# Tuning an antibody against the exodeoxyribonuclease VII small subunit

This site on the small subunit of Allobaculum exodeoxyribonuclease VII mixes acids with bases along its helices and neighbouring loops, with only a few nonpolar side chains among them. An antibody must pay for displacing water from those charges while fitting the uneven surface they form.

Target sequence: MVQKTTAIPAPLDAQGQPMSFQKAMKRLEEIVNQLNDPNLDLETALVLYKEGLQISQFCSQQLDQFQMEMNQLSAQANRGDVHEA

Starting antibody Fv: VH: EVQLVESGGALVQPGRSLRLSCAASGFTFDYYAMHWVRQAPGKGLEWVSGISGDGDSTGYADSVKGRFTISRDNAKNSLYLQVNSLRAEDTALYYCVKDRLPAGSILQPLNSLAYWGQGTLVTVSS VL: DIVMTQFPLSLPVTPGEPASISCRSSQSLLYRDVVDALDWYLQKPGQSPQLLIYLVSNRASGVPDRFSGSGSGTDFTLKISRVEAEDVGVYYCMQSLKPPTFGQGTRLEIK

Structure prediction before any mutation:
Amino acid sequence: MVQKTTAIPAPLDAQGQPMSFQKAMKRLEEIVNQLNDPNLDLETALVLYKEGLQISQFCSQQLDQFQMEMNQLSAQANRGDVHEA
Amino acid sequence: EVQLVESGGALVQPGRSLRLSCAASGFTFDYYAMHWVRQAPGKGLEWVSGISGDGDSTGYADSVKGRFTISRDNAKNSLYLQVNSLRAEDTALYYCVKDRLPAGSILQPLNSLAYWGQGTLVTVSS
Amino acid sequence: DIVMTQFPLSLPVTPGEPASISCRSSQSLLYRDVVDALDWYLQKPGQSPQLLIYLVSNRASGVPDRFSGSGSGTDFTLKISRVEAEDVGVYYCMQSLKPPTFGQGTRLEIK
């Protein structure tokens, strides 16, 4: 099975550790909620937007990778033989 | 209105332990990171520890690592600081502090210390 | 650790005159190429500290517009355009790029 390369590394938490996909999704939801604050200063909004963009790109890449793996498994199941993944 | 009420400070001998508490109200407690900041008598401010809204991430100043443990009980809207192996230099007024921004799962840079309690006094005397 | 250094440490001021407090960090506080992670706090006599200015130049709620902040990178300034008696206290800068650290404090007094 050949996999596409990913170009987007996992975002880092405040301690410098890579976020899991689930943590990244949770952080993205938090950022969206923070950005909805009507009293938010412009500088904080820009930082949150940049972080959110990075996380969104990572999460999108992870979902694409998962979809590719699911498509490969489906192709194997439908054939009854490996087409040599 | 945001309210933060600290308790548990006492006069103790070196080597002993205390548990400091902070009762929080007036905001969605589990949505915000919380901090402890201390001030020795006549001295400046020292950040001691922080904890994310869900309690998953913690941070400590080097001066207290290994001796202090921050925790929270979101069902009780309470923040705690377990202070062990107390030394004379830990004598200070300990403030409970609410972060300015929601940071539910992760401590993040830009932690502005928006709301402060009145503090609880820890005195460590031989 | 990011060391924060304030100058002056003591600042006697005549009411109605301007005041200026400097803060310098041991490394750049610029975060994500957008904002410097620098706050100012005021502790009035007998009170808890209060947030005065956040992210260099944003006044916290209820802070009069005679207070202003400026600077970037490693050098930051808090200015009071006309000092009033209620401005007496100790001013602290704080960085929040890393685990927070405070300057030593500047005691502002009326002479």
């Amino acid at each position: 099975m050949v996999q596409k390369t990913t170009a987007i590394p996992a975002p880092l938490d405040a301690q410098g550790q890579p976020m899991s996909f689930q943590k990244a999704m949770k952080r993205l939801e938090e950022i969206v909620n923070q950005l909805n604050d009507p009293n938010l200063d412009l500088e904080t909004a820009l930082v949150l937007y940049k972080e959110g963009l990075q996380i969104s790109q990572f999460c999108s890449q992870q979902l694409d990778q998962f979809q590719m793996e699911m498509n490969q498994l489906s192709a194997q199941a439908n054939r009854g033989d490996v087409h040599e993944a | 209105e945001v309210q933060l009420v600290e308790s548990g400070g006492a006069l103790v001998q070196p080597g002993r332990s205390l548990r400091l508490s902070c009762a929080a109200s007036g905001f969605t407690f589990d949505y915000y990171a919380m901090h402890w900041v201390r001030q020795a008598p006549g001295k400046g401010l020292e950040w001691v520890s922080g904890i994310s809204g869900d309690g998953d991430s913690t941070g400590y100043a080097d001066s207290v690592k290994g001796r202090f443990t921050i925790s929270r009980d979101n069902a009780k809207n309470s923040l705690y600081l377990q202070v062990n192996s107390l030394r004379a230099e830990d004598t200070a007024l300990y403030y409970c502090v609410k972060d300015r921004l929601p940071a539910g799962s992760i401590l993040q840079p830009l932690n502005s210390l928006a709301y402060w309690g009145q503090g609880t006094l820890v005195t460590v005397s031989s | 650790d990011i060391v924060m250094t304030q100058f002056p440490l003591s600042l006697p001021v005549t009411p109605g005159e301007p005041a200026s407090i400097s803060c310098r960090s041991s490394q750049s506080l610029l975060y994500r190429d957008v904002v410097d992670a620098l706050d100012w706090y005021l502790q009035k006599p007998g009170q808890s500290p209060q947030l005065l200015i956040y992210l260099v130049s944003n006044r916290a709620s209820g802070v009069p517009d005679r207070f202003s902040g400026s600077g970037s990178g490693t050098d930051f300034t808090l200015k009071i355009s006309r000092v009033e008696a209620e401005d007496v206290g100790v001013y602290y800068c704080m960085q929040s790029l890393k685990p927070p650290t405070f300057g030593q404090g500047t005691r502002l007094e009326i002479k």

All structures and effects described here are computed, not measured. Heavy and light chain residues carry the prefixes H: and L: and are numbered sequentially along each chain; unprefixed residues belong to the target. Each design modifies the incumbent, the best one so far, and is compared with it.

## Leucine in place of L:Arg32

The model says leucine in place of L:Arg32 strengthens the interface. This CDR-L1 position keeps its backbone hydrogen bond to Lys50 and its packing on Glu51, trading a hydrogen bond to Gln54 for packing on Lys50. A nonpolar side chain plausibly suits that lysine's hydrocarbon stem better than another positive charge, although heavy chain contacts also rearrange. This design becomes the incumbent.

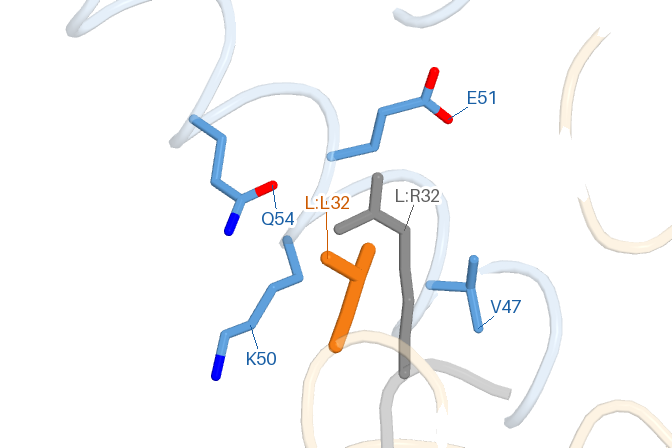
Leucine in place of L:Arg32 near Lys50, Glu51 and Gln54, with the old side chain gray, the new one orange and target residues blue. Here and below, any dashes link polar atoms that lie close in one sampled model; a bond that most other predictions lack is treated as absent in the text.

## Swaps at H:Thr58, H:Leu107 and L:Asn58

The binder takes serine in place of H:Thr58, tyrosine in place of H:Leu107 and histidine in place of L:Asn58, and predicted binding suffers. The three positions keep their respective contacts: a graze of Gln15, a backbone bond with Ala14 and a hydrogen bond to Glu43. Elsewhere, L:Tyr54 loses Asp41 and H:Pro102 stops packing on Glu30. No single swap can be blamed.

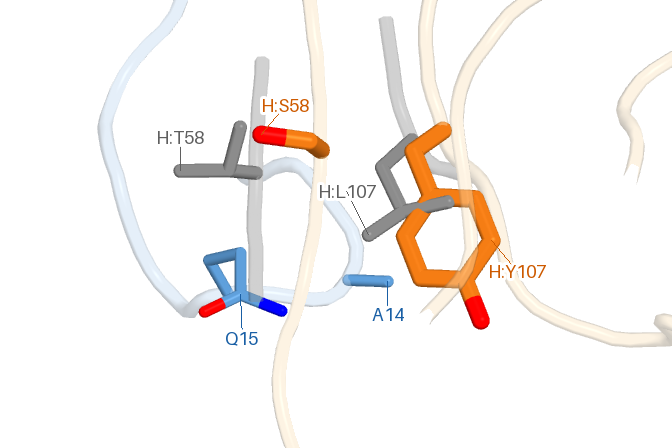
Tyrosine in place of H:Leu107 and serine in place of H:Thr58, beside Ala14 and Gln15.

## Tyrosine in place of H:Gln108

Tyrosine in place of H:Gln108 is predicted to be detrimental. This CDR-H3 glutamine hydrogen-bonds to Arg27, whereas the ring packs on Ala14. H:Pro102 also loses its backbone bond to Arg27, so in this setting the ring seems poor compensation for loosening the hold on that arginine.

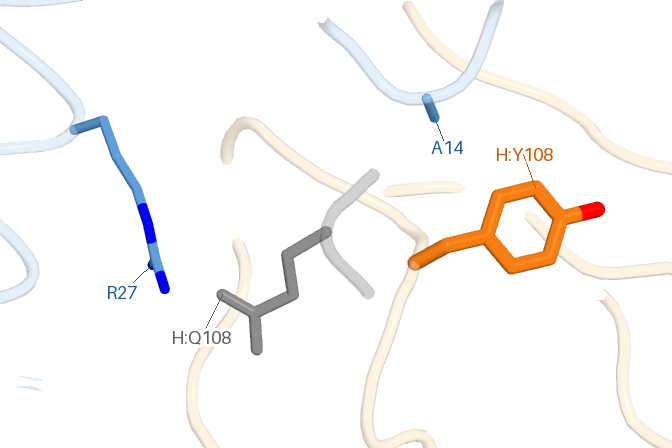
Tyrosine in place of H:Gln108, with Ala14 and Arg27.

## Glycine in place of H:Ser105

Carrying glycine in place of H:Ser105, the binder is expected to bind less well. A backbone bond to Lys23 and packing on Lys26 give way to a backbone bond to Glu30, and H:Asp54 and H:Asp56 lose their salt bridges to Lys23. Glycine offers no side chain to pack and may loosen the loop.

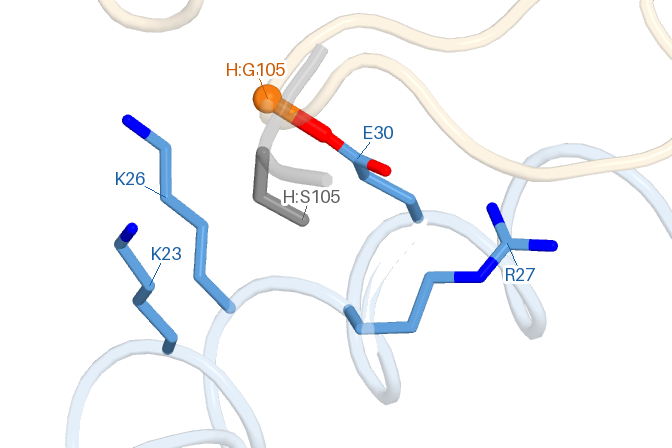
Glycine in place of H:Ser105, near Lys23, Lys26 and Glu30.

## Swaps at H:Ile106, L:Leu32 and L:Val34

With glutamate in place of H:Ile106, serine in place of L:Leu32 and isoleucine in place of L:Val34, computed binding about matches the incumbent's. Glutamate exchanges packing on Met19 and Arg27 for a salt bridge to Lys23 and a bond to the Ala14 backbone, but sits near the like charge of Asp13. Serine hydrogen-bonds to Lys50 instead of packing, while isoleucine repeats valine's contacts. Gains and losses may cancel, and the incumbent stays.

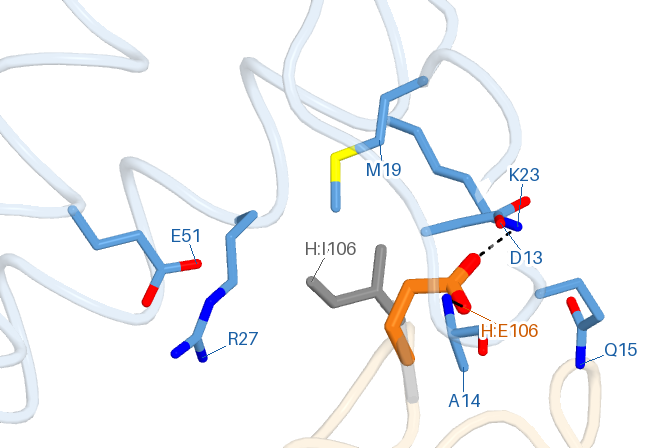
Glutamate in place of H:Ile106, among Asp13, Ala14, Met19 and Lys23.

## Swaps at H:Ile106, H:Gln108 and L:Ser57

Aspartate in place of H:Ile106, phenylalanine in place of H:Gln108 and aspartate in place of L:Ser57 make the modelled binder less sticky. The pose shifts. H:Asp106 abandons Met19 and Arg27 and lands near Glu30, where repulsion is likely. Phenylalanine trades the Arg27 bond for packing on Ala14, and L:Asp57 finds no steady partner. Their separate costs are unknown.

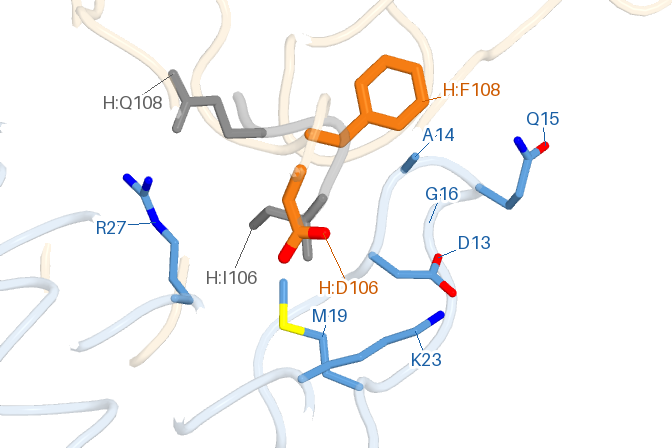
Aspartate in place of H:Ile106 and phenylalanine in place of H:Gln108, with Asp13, Ala14, Met19 and Arg27.

## Tyrosine in place of H:Ser105

According to the model, tyrosine in place of H:Ser105 strengthens the interface. Serine packs only on Lys26, while the ring spans Lys23, Lys26 and Glu30. A flat ring with a polar tip probably covers their stems while tolerating their charged ends. This is the new incumbent.

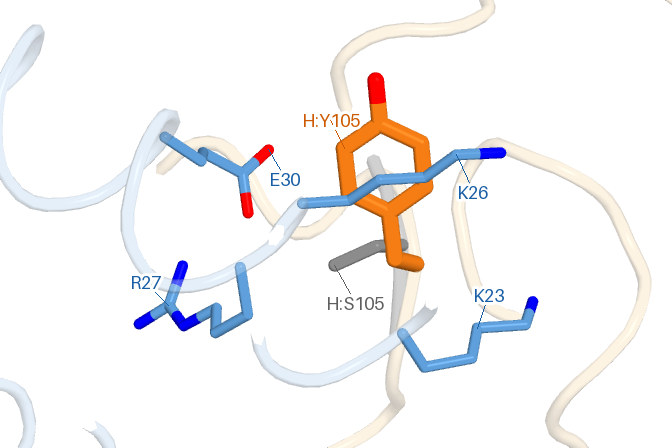
Tyrosine in place of H:Ser105, beside Lys23, Lys26 and Glu30.

## Swaps at H:Ile106, H:Gln108 and L:Leu97

Glutamine in place of H:Ile106, tyrosine in place of H:Gln108 and isoleucine in place of L:Leu97 together enhance predicted binding. Glutamine retains Met19, packs on Asp13 and Lys23, and hydrogen-bonds to Asp13. Tyrosine replaces glancing contacts with packing on Met19 and Arg27, while L:Ile97 only brushes Ala14.

The same tyrosine swap hurts on its own in the earlier setting, so its neighbours may determine where the ring settles. All three swaps carry forward, with the credit undivided.

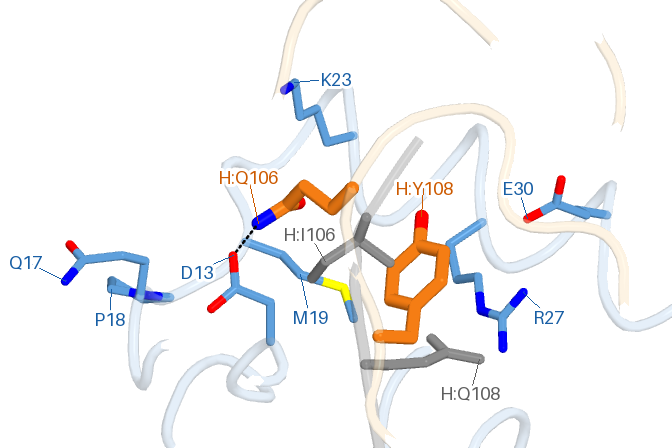
Glutamine in place of H:Ile106 and tyrosine in place of H:Gln108, with Asp13, Met19, Lys23 and Arg27.

## Lysine in place of H:Pro102

Lysine in place of H:Pro102 is predicted to be highly detrimental. It preserves the backbone bond to Arg27 and packing on Glu30 and Gln34, even adding a backbone bond to Gln34. Contacts do not explain the loss; proline's rigidity may help shape CDR-H3.

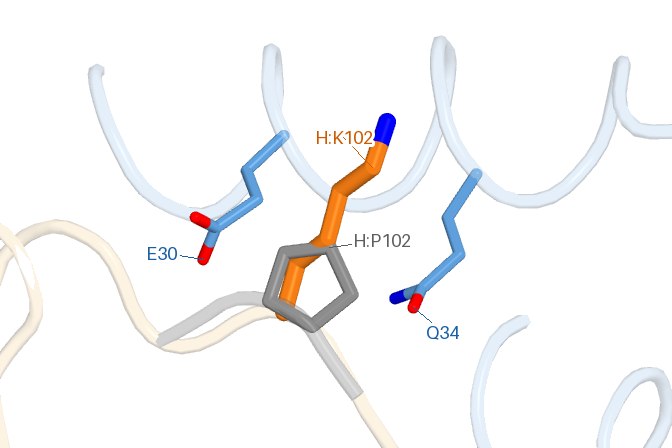
Lysine in place of H:Pro102, beside Glu30 and Gln34.

## Threonine in place of H:Leu107

With threonine in place of H:Leu107, the binder's computed binding is severely impaired. The backbone-to-backbone hydrogen bond with Ala14 disappears, and H:Gln106 stops packing on Lys23. Leucine and tyrosine both allow the Ala14 bond, so threonine's branching next to the backbone may disturb the required geometry.

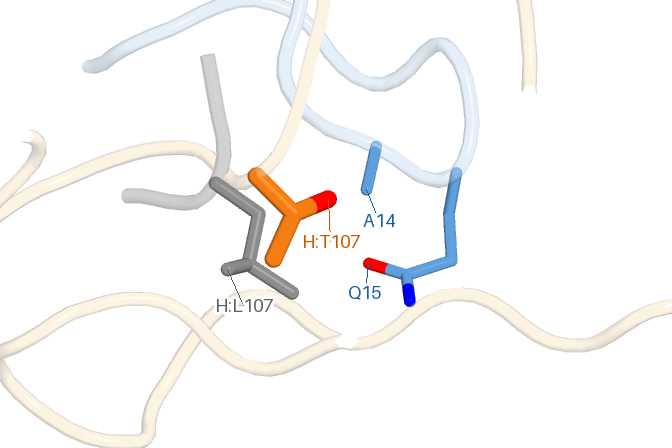
Threonine in place of H:Leu107, near Ala14 and Gln15.

## Isoleucine in place of H:Gln106

The variant with isoleucine in place of H:Gln106 is expected to bind less strongly than the incumbent. It packs on Asp13 and Met19 but loses the Asp13 hydrogen bond and the Lys23 contact, while H:Tyr108 leaves Arg27. This reversal isolates glutamine's value, which probably lies in hydrogen bonding without bringing a charge.

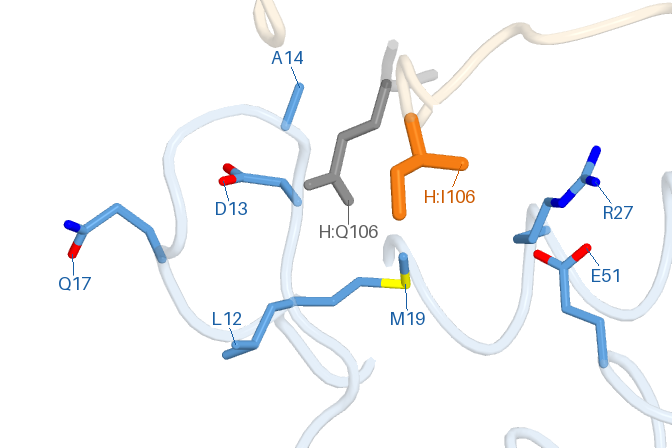
Isoleucine in place of H:Gln106, with Asp13, Met19 and Arg27.

## Arginine in place of L:Leu32

Arginine in place of L:Leu32 leaves the modelled binder less sticky. It keeps leucine's contacts and regains the Gln54 bond, yet H:Tyr105 loses its backbone bond to Lys23 and H:Gln106 its packing there. Placing a positive charge against Lys50 may cost more than the extra bond returns.

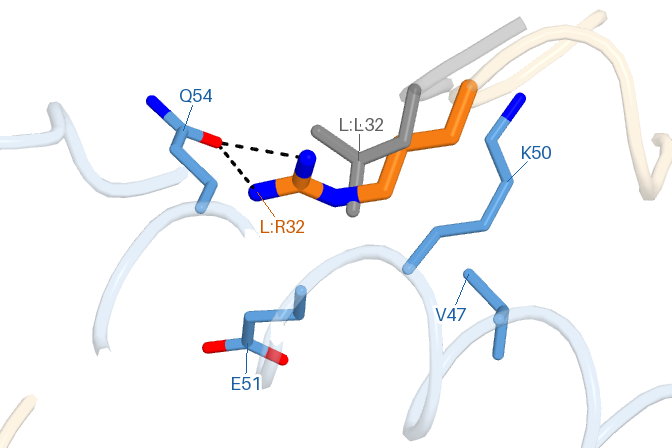
Arginine in place of L:Leu32, beside Lys50, Glu51 and Gln54.

## Serine in place of L:Asn58

The model finds a stronger interface with serine in place of L:Asn58. Either residue at this CDR-L2 position only skims Asp41 and Glu43, and L:Val35 loses its packing on Glu43. The contacts leave the gain unexplained, but this design becomes the incumbent.

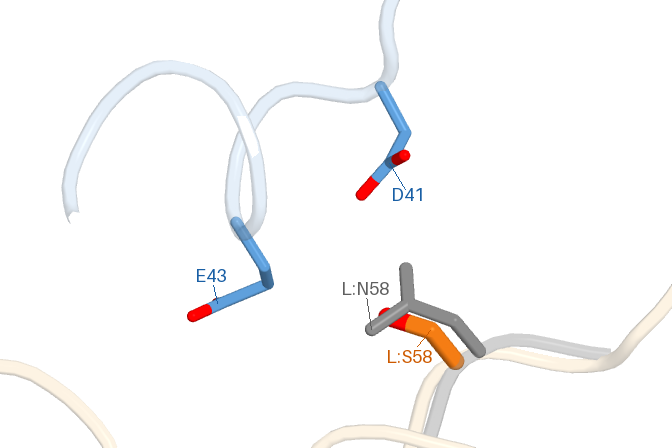
Serine in place of L:Asn58, near Asp41 and Glu43.

## Leucine in place of H:Tyr105

The binder receives leucine in place of H:Tyr105, and predicted binding falls sharply. Tyrosine bonds to Lys23 through its backbone and packs on Lys26 and Glu30. The leucine variant yields no trustworthy pose, so its contacts cannot be read, but nonpolar bulk alone appears insufficient here.

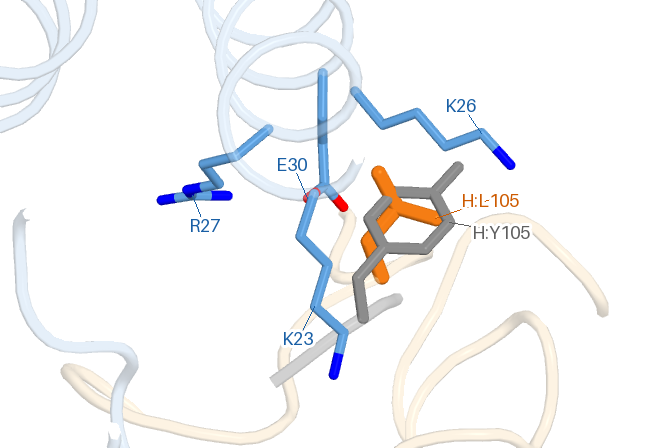
Leucine in place of H:Tyr105, with Lys23, Lys26 and Glu30.

## Swaps at H:Thr58, H:Pro102 and L:Tyr31

Lysine in place of H:Thr58, serine in place of H:Pro102 and lysine in place of L:Tyr31 are predicted to be very damaging together. H:Lys58 loses the backbone bond to Gln15, and L:Lys31 gives up packing on Val47. Serine adds hydrogen bonds to Glu30 and Gln34, but H:Arg100 loses its salt bridge to Asp41. Any of the swaps could be responsible.

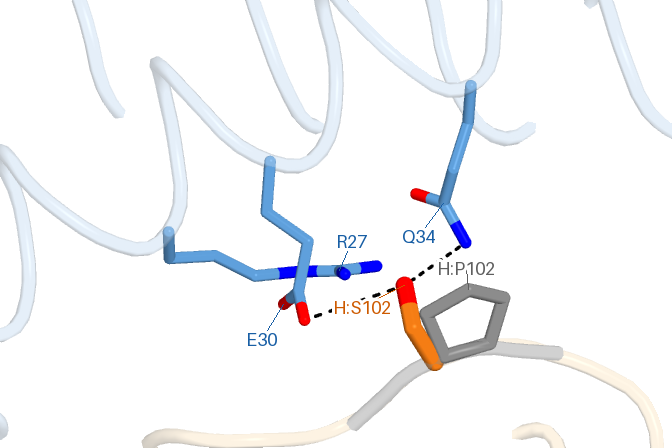
Serine in place of H:Pro102, with Arg27, Glu30 and Gln34.

## Aspartate in place of H:Gly104

Carrying aspartate in place of H:Gly104, the binder is far weaker in the model. The backbone bond to Glu30 survives, but two carboxylates now sit close together. H:Tyr105 loses its bond to Lys23, and H:Gln106 its bonds to Asp13 and Gln17, suggesting that repulsion unsettles the loop.

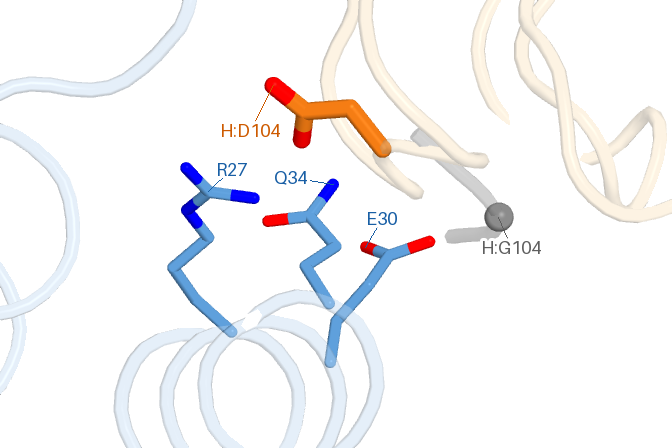
Aspartate in place of H:Gly104 near Arg27 and Glu30, with the old binder laid onto the new pose.

## Histidine in place of L:Leu32

The variant with histidine in place of L:Leu32 is computed to bind much less strongly. It still packs on Lys50 and Glu51 but loses the backbone bond to Lys50 that leucine, arginine and serine all keep. The stiff ring may hold the backbone out of position.

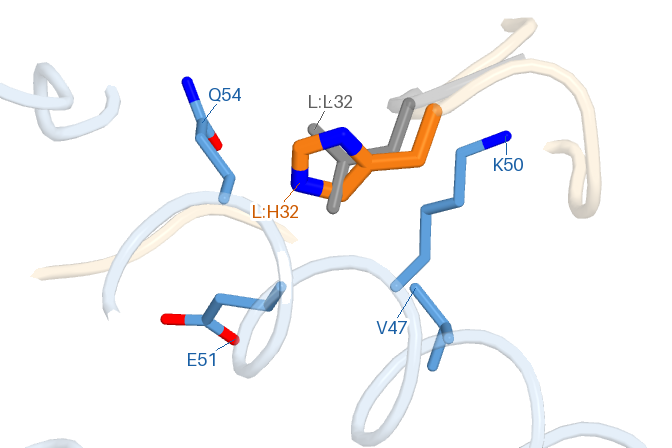
Histidine in place of L:Leu32, beside Lys50 and Glu51.

## What the target asks of a binder

The best design carries H:Tyr105, H:Gln106, H:Tyr108, L:Leu32, L:Ser58 and L:Ile97. It is predicted to bind far better than the start, with a confidently modelled interface.

Final sequence: VH: EVQLVESGGALVQPGRSLRLSCAASGFTFDYYAMHWVRQAPGKGLEWVSGISGDGDSTGYADSVKGRFTISRDNAKNSLYLQVNSLRAEDTALYYCVKDRLPAGYQLYPLNSLAYWGQGTLVTVSS VL: DIVMTQFPLSLPVTPGEPASISCRSSQSLLYLDVVDALDWYLQKPGQSPQLLIYLVSSRASGVPDRFSGSGSGTDFTLKISRVEAEDVGVYYCMQSIKPPTFGQGTRLEIK

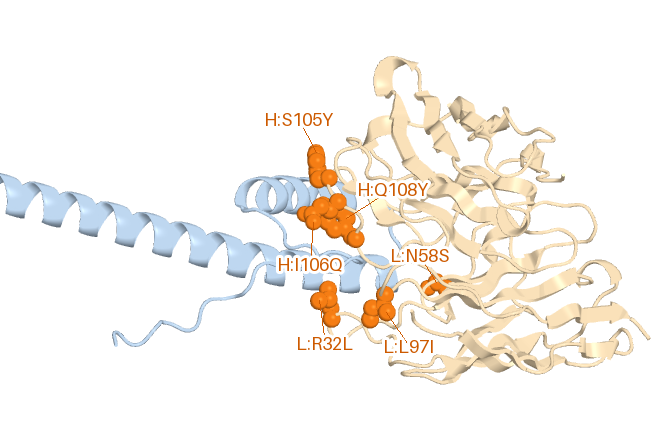
The final complex, with the target pale blue, the binder pale orange and side chains that differ from the start as orange spheres.

The predictions favor an interface centred on CDR-H3: H:Tyr105 as a polar-tipped ring over Lys26 and Glu30, H:Gln106 as a neutral hydrogen-bonding partner for Asp13 and the nearby backbone, and, in their company, H:Tyr108 on Met19 and Arg27. They favor keeping rigid H:Pro102, tiny H:Gly104 and H:Leu107, whose backbones bond to Arg27, Glu30 and Ala14 respectively.

On the light chain, they favor nonpolar L:Leu32 against Lys50 and Glu51, and small L:Ser58 at the rim. The H:Arg100 salt bridge to Asp41 and the packing of H:Leu110, L:Tyr31 and L:Val34 on Val47 also feature in the best design, though none is tested alone.

The predictions disfavor acids beside Glu30, arginine or histidine against Lys50, and swaps that break the backbone bonds to Ala14 or Lys50. Extra hydrogen bonds alone do not ensure better predicted binding.